# Side-chain changes in an antibody Fv against a Thioclava spike base protein

Target, an RCAP_Rcc01079 family spike base protein from unclassified Thioclava (possibly one domain of it): MADDYHGITSLTGPALNGFAIAPDDDADLAQVTRGIYLGQGGDLRVTLAGGQTVTFSNIAAGGIHGLRIRRVWASGTTATEMVGLY

Starting Fv: VH: EVQLVQSGAEVKKPGASVKVSCKASGFKSKHFDVHWVRQRPGQGLEWIGWIDDPRDKIMFDPKFQGKARITVDASISTAYLELSRLRSDDTAVYYCSRGTMGYWGQGTLVTVSS VL: AVVMTQTPLSLPVTLGQPASISCKSSQSLVDEFGVSFLNWFQQRPGQSPKRLIYLAALRSSGVPDRFSGSGSGTDFTLKISRVEAEDLGVYYCWQNIQFPLTFGQGTKLEIK

Binder residues are marked HC (heavy chain) or LC (light chain) and numbered sequentially along each chain; unmarked residues belong to the target. All structures and changes in binding were predicted, not measured.

In the starting model, the HC loops met the target around Gly39 to Gly42 and Asn58 to Ala61. The LC covered a largely hydrophobic patch including Tyr37, Ile64 and Val83, and LC Arg51 formed a salt bridge with Glu81. Each trial altered the best design so far, called the incumbent.

## Trial 1: LC L55M

After LC L55M, the binder showed a predicted loss in affinity relative to the incumbent. LC Leu55, in CDR-L2, had packed against Tyr37. The longer, more flexible methionine gave no reliable model of the complex, leaving the cause uncertain.

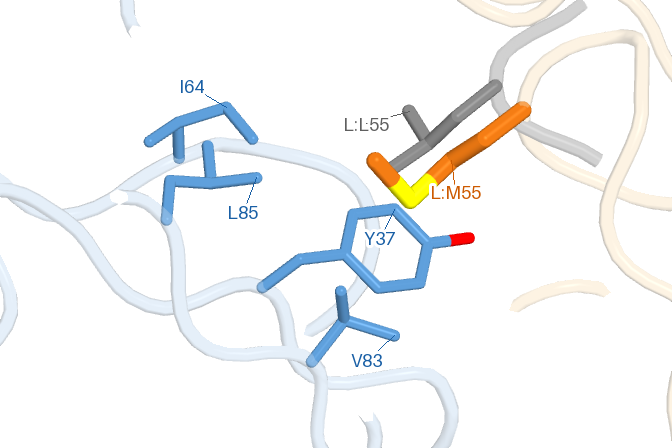
LC L55M near Tyr37, Ile64, Val83 and Leu85, with the old side chain gray, the new one orange and target residues blue. Dashes in these pictures mark polar contacts in a single prediction; only those that persist from model to model count as bonds in the text.

## Trial 2: HC G99S

HC G99S brought a large predicted improvement and was carried forward. HC Gly99, in CDR-H3, had only grazed Gly39, Gln40 and Ala61. Serine packed against Gln40 and hydrogen-bonded to it, suggesting that a small hydroxyl side chain suited this polar neighbor.

The pose also shifted. HC Ser29 and the HC His31 backbone engaged Gln40, and HC Lys28 bonded to the Thr77 backbone, while the HC Arg98 backbone released Gln40 and some packing on Ile59 and Ala61 disappeared. The gain may therefore have extended beyond serine's own bond.

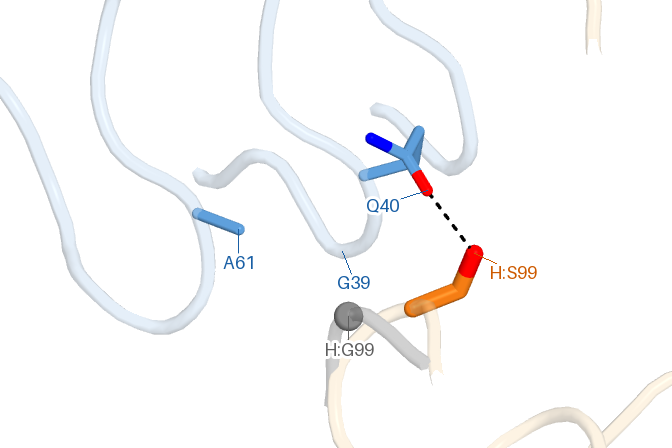
HC G99S near Gly39, Gln40 and Ala61.

## Trial 3: LC L55I

With LC L55I in place, the binder was predicted to underperform the incumbent. Isoleucine still packed against Tyr37, although distant HC Lys28 left Thr78. The contacts explained little, but together with methionine, the result suggested that leucine's shape mattered beyond its hydrophobicity.

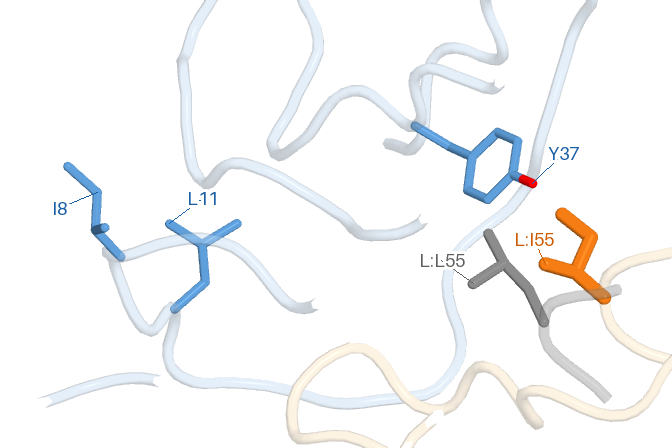
LC L55I near Ile8, Leu11 and Tyr37.

## Trial 4: LC F33D

Given LC F33D, predicted binding dropped. LC Phe33, in CDR-L1, had rested on Ile64 and Gly66. Aspartate instead formed a salt bridge and a backbone hydrogen bond with Arg34. Charged groups must shed water to pair, and the new interactions apparently did not repay the lost aromatic packing.

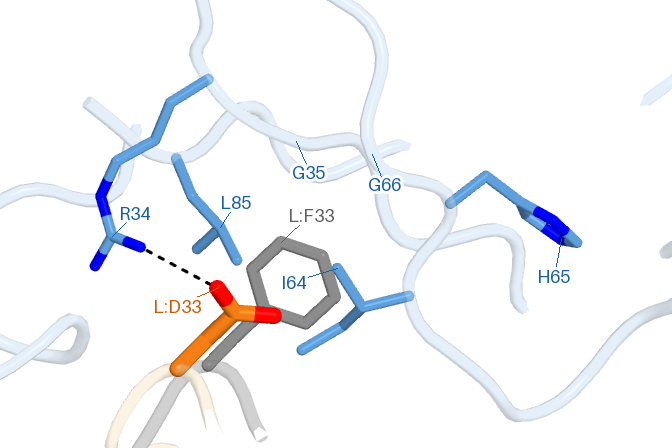
LC F33D near Arg34, Ile64 and Gly66.

## Trial 5: HC P54T

Against the incumbent, the HC P54T variant lost heavily on predicted affinity. Threonine retained proline's packing on Asn58, but neighboring HC Arg55 moved its hydrogen bond from the Asn58 backbone to that of Ala61. HC Asp33 lost its bond to Gln40, and HC Ser29 left Thr78. The branched side chain may have fitted poorly in CDR-H2 and disturbed its surroundings.

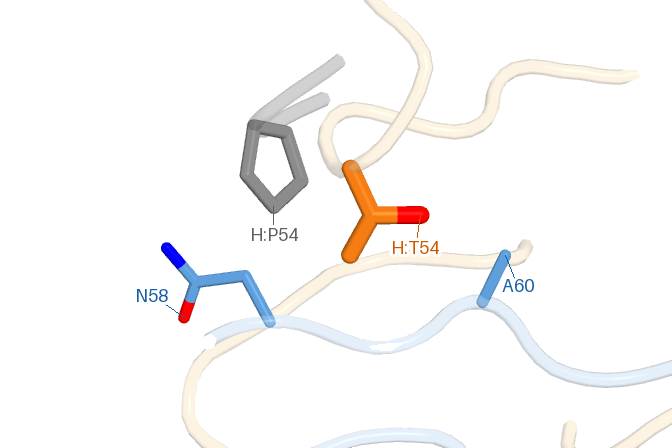
HC P54T near Asn58 and Ala60, with the old binder laid onto the new pose.

## Trial 6: HC R55T

After HC R55T, predicted affinity fell below the incumbent's. HC Arg55, in CDR-H2, had packed on Ala60 and hydrogen-bonded to the Asn58 backbone. Threonine scarcely reached either, probably being too short to stand in for arginine.

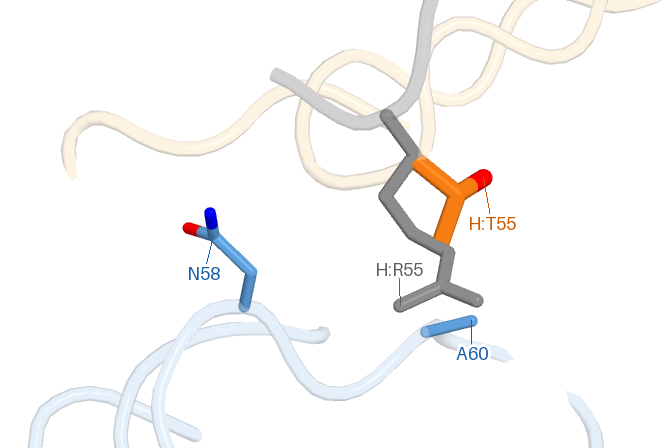
HC R55T near Asn58 and Ala60.

## Trial 7: HC T100G

HC T100G was a large predicted setback. HC Thr100, in CDR-H3, had packed on Gly39 and Gly62 and bonded to the Gly39 backbone through both its own backbone and its hydroxyl. The glycine variant could not be placed on the target with confidence. Removing the side chain and loosening the loop plausibly cost an anchor.

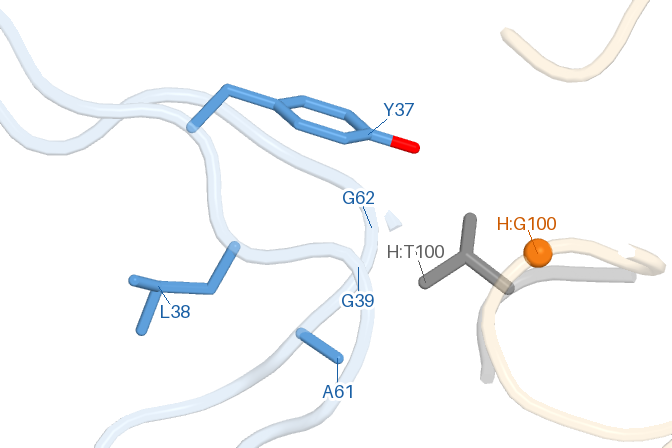
HC T100G near Tyr37, Gly39 and Gly62.

## Trial 8: HC S29F

With HC S29F, the binder was predicted to fall far short of the incumbent. HC Ser29, in CDR-H1, had nestled against Gln40 and Thr78 and bonded to the Gly41 backbone. Phenylalanine left the binding mode uncertain. Its ring lacked a hydroxyl and was probably too bulky for this polar spot.

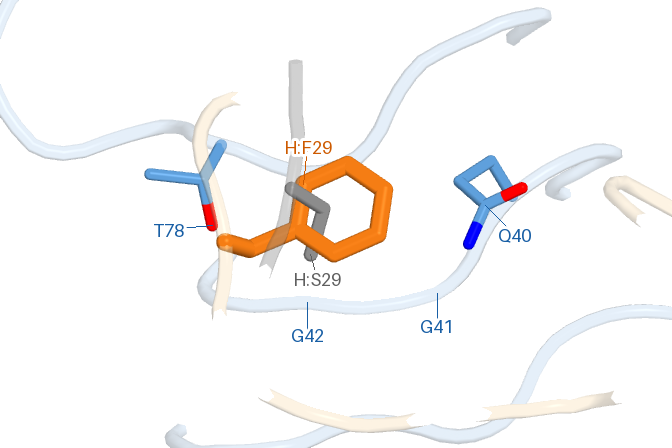
HC S29F near Gln40, Gly41 and Thr78.

## Trial 9: HC F27R

Predicted binding dropped sharply with HC F27R. HC Phe27 had only brushed Gln40, and arginine made no lasting target contact. However, HC Lys28 lost Thr77 and Thr78, and HC Ser29 lost Thr78. The ring may have supported the shape of CDR-H1, positioning its neighbors for binding.

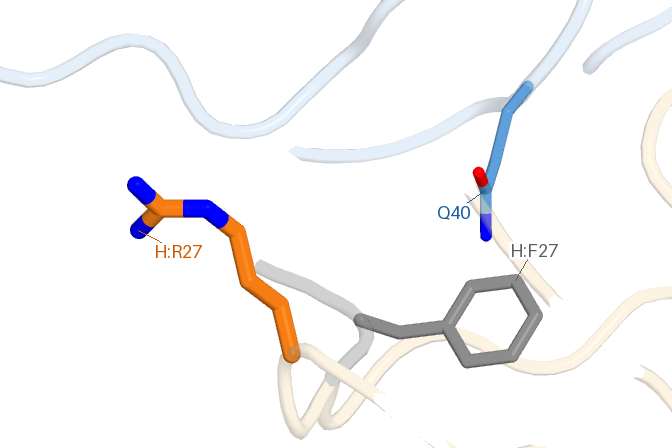
HC F27R near Gln40.

## Trial 10: LC F33T

The LC F33T variant lost to the incumbent by a wide margin in predicted affinity. Threonine kept phenylalanine's contact with Ile64 but not Gly66. LC Phe37 also left Tyr37, although LC Ser72 picked up Thr12. As with aspartate, a small polar residue seemed unable to replace the broad ring.

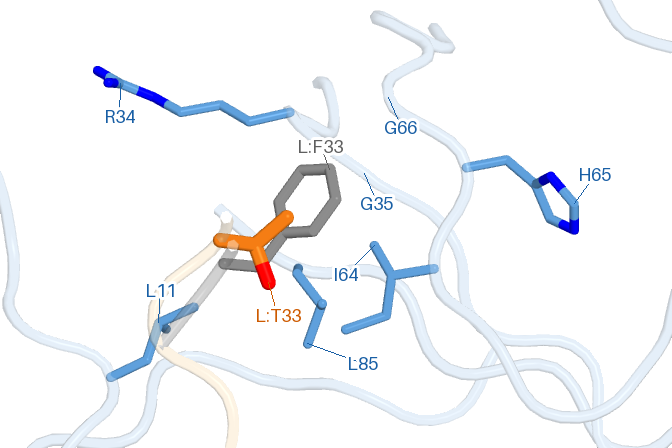
LC F33T near Ile64, Gly66 and Leu85.

## Trial 11: LC Y54H

After LC Y54H, the binder showed a large predicted loss in affinity. LC Tyr54, a framework residue beside CDR-L2, had packed against Tyr37 and Glu81. Histidine made only glancing contact with Tyr37 and Val83, suggesting that its smaller, more polar ring could not fill the space.

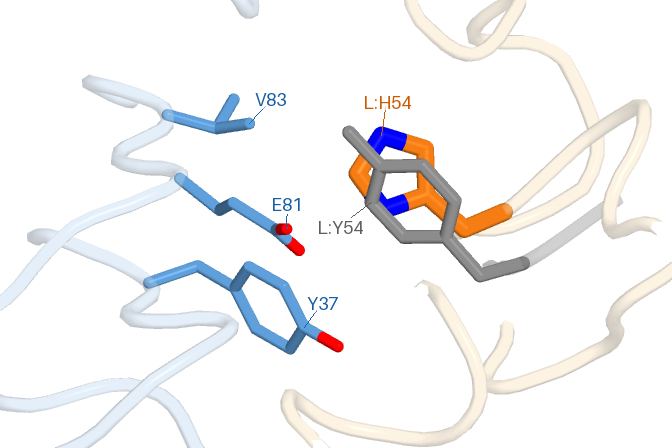
LC Y54H near Tyr37, Glu81 and Val83.

## Trial 12: LC L58M

LC L58M was predicted to be about neutral, and the incumbent stayed. Methionine packed on Val83 as leucine had, and LC Leu55 joined it there. This CDR-L2 position apparently accepted either hydrophobic shape.

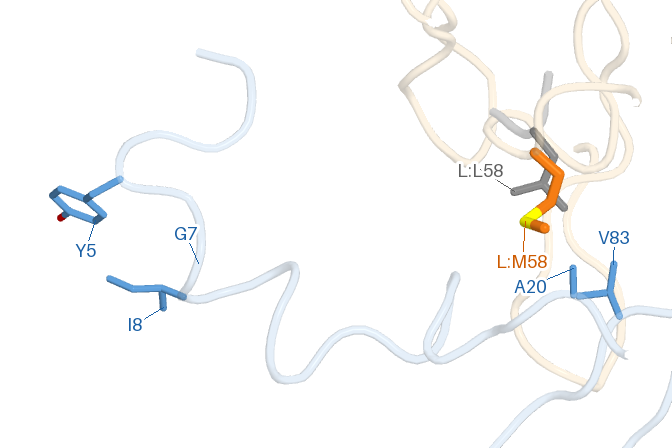
LC L58M near Ile8, Ala20 and Val83.

## Trial 13: HC H31Q

With HC H31Q in place, the binder was predicted to outperform the incumbent, and replaced it. HC His31, in CDR-H1, had packed on Gly41, Gly42 and Ala60, with its backbone bonded to Gln40. Glutamine kept the glycine contacts, packed on Asn58, and hydrogen-bonded to the Asn58 side chain and the backbones of Asn58 and Ile59.

A flexible amide can both donate and accept hydrogen bonds, which probably suited this exposed backbone. The gain came despite losing the Gln40 bond, the HC Lys28 bond to Thr77, and the HC Arg55 contacts with Asn58 and Ala60.

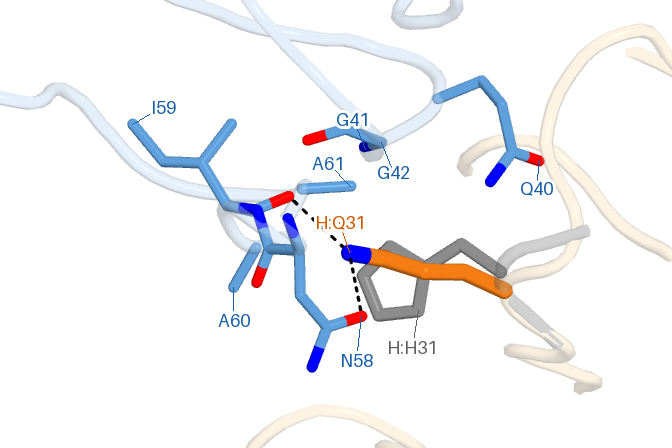
HC H31Q near Gly41, Gly42, Asn58 and Ile59.

## Trial 14: HC P54G

Given HC P54G, predicted binding rose, and the change was kept alongside HC H31Q/G99S. Proline had by now come to rest on Ala60, whereas glycine hardly met Asn58 or Ala60. Instead, HC Arg55 regained Ala60, HC Lys28 regained Thr77, and HC Gln31 bonded to the Gly41 backbone. Losses included HC Gln31 packing on Gly42 and the HC Asp33 bond to Gln40. Glycine's small size or backbone freedom may have let its neighbors settle more favorably.

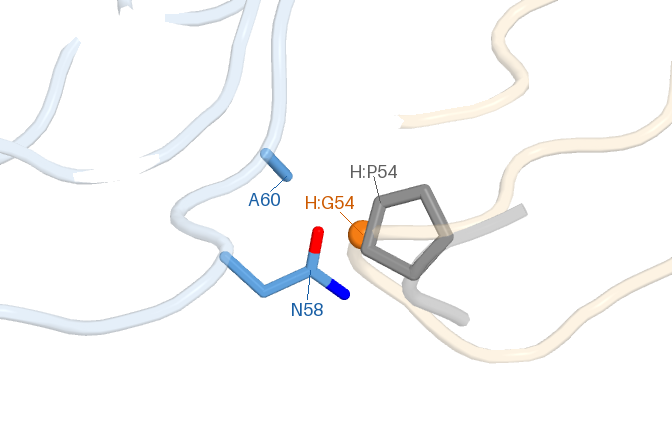
HC P54G near Asn58 and Ala60.

## Trial 15: HC D33L

Against the incumbent, the HC D33L variant lost badly on predicted affinity. HC Asp33, in CDR-H1, had lain at the margin of Gly39 and Ala61, and leucine merely skimmed Ala61. The HC Gly54 backbone gained a bond to Asn58, but HC Gln31 lost packing there, HC Ser29 left Thr78, and HC Arg55 lost a bond to the Ala61 backbone. The carboxylate may have helped organize these loops.

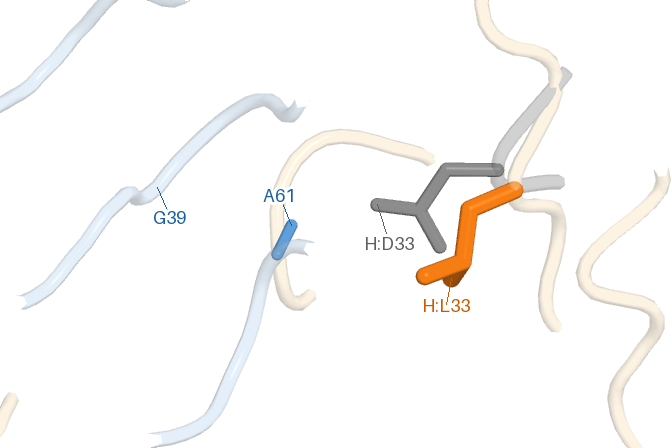
HC D33L near Gly39 and Ala61.

## Trial 16: HC G54H

After HC G54H, predicted affinity fell far below the incumbent's. Unlike glycine, histidine packed on Gly41, Asn58 and Ala60. Meanwhile HC Gln31 lost its hold on Gly41 and its bond to the Asn58 backbone. The ring appeared to crowd out glutamine. Together, threonine, proline, glycine and histidine suggested a position with little room to spare.

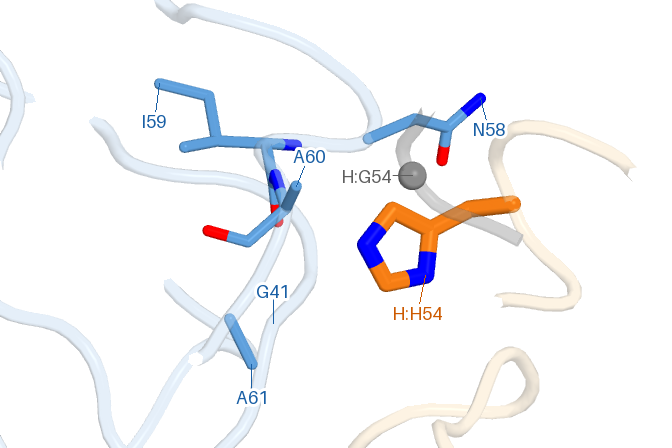
HC G54H near Gly41, Asn58 and Ala60.

## Trial 17: LC N96G

LC N96G was a predicted setback. LC Asn96, in CDR-L3, had lightly touched Gly62, and glycine made no stable contact. HC Thr100 gained a bond to Tyr37, among other additions, while HC Gln31 lost its Gly41 bond and LC Tyr54 left Glu81. These mixed shifts offered no clear explanation.

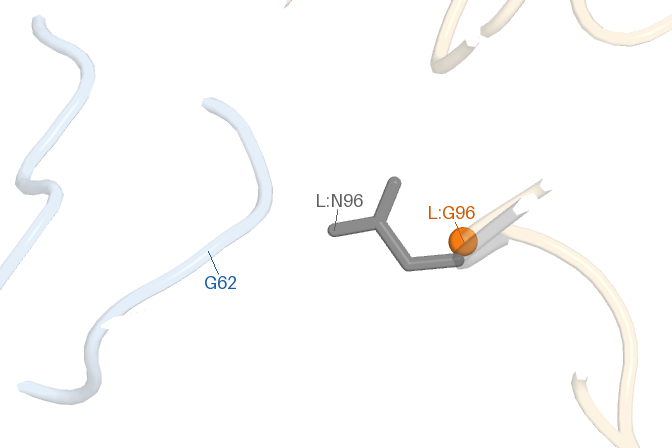
LC N96G near Gly62.

## What the predictions favor at this site

The best design was HC H31Q/P54G/G99S, with a confidently modelled interface and far better predicted binding than the start.

Final Fv: VH: EVQLVQSGAEVKKPGASVKVSCKASGFKSKQFDVHWVRQRPGQGLEWIGWIDDGRDKIMFDPKFQGKARITVDASISTAYLELSRLRSDDTAVYYCSRSTMGYWGQGTLVTVSS VL: AVVMTQTPLSLPVTLGQPASISCKSSQSLVDEFGVSFLNWFQQRPGQSPKRLIYLAALRSSGVPDRFSGSGSGTDFTLKISRVEAEDLGVYYCWQNIQFPLTFGQGTKLEIK

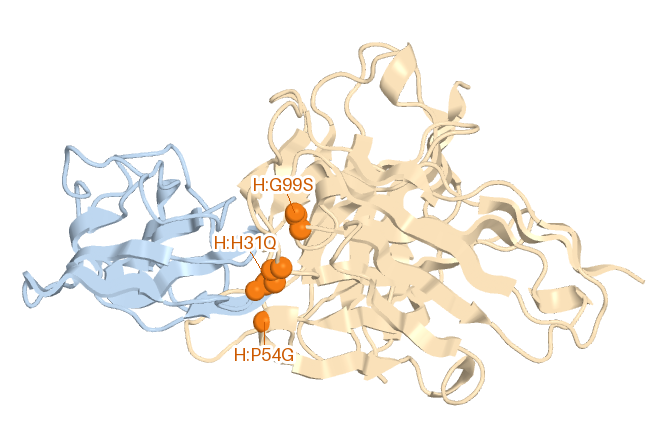
The final complex, with the target pale blue, the binder pale orange and the side chains that differ from the start as orange spheres.

On the HC side, the predictions favored polar side chains matched to Gln40 and exposed target backbone: HC Ser99 at Gln40, HC Thr100 at Gly39, HC Ser29 at Gly41, and HC Gln31 between Gly41 and Asn58. HC Arg55 supplied the reach to Ala60 and Ala61, and HC position 54 did best as glycine.

On the LC side, they favored large aromatic residues, with LC Phe33 over Ile64 and LC Tyr54 against Tyr37. LC position 55 preferred leucine, while LC position 58 accepted leucine or methionine against Val83. The packing of LC Val35 and LC Phe37 and the LC Arg51 salt bridge persisted, although none was tested by substitution.

The predictions argued against adding bulk at HC positions 29 and 54, shortening HC Arg55 or HC Thr100, and trading LC aromatics for smaller polar residues, even to gain a salt bridge. They also discouraged treating HC Phe27, HC Asp33 and LC Asn96 as expendable, however little these touched the target.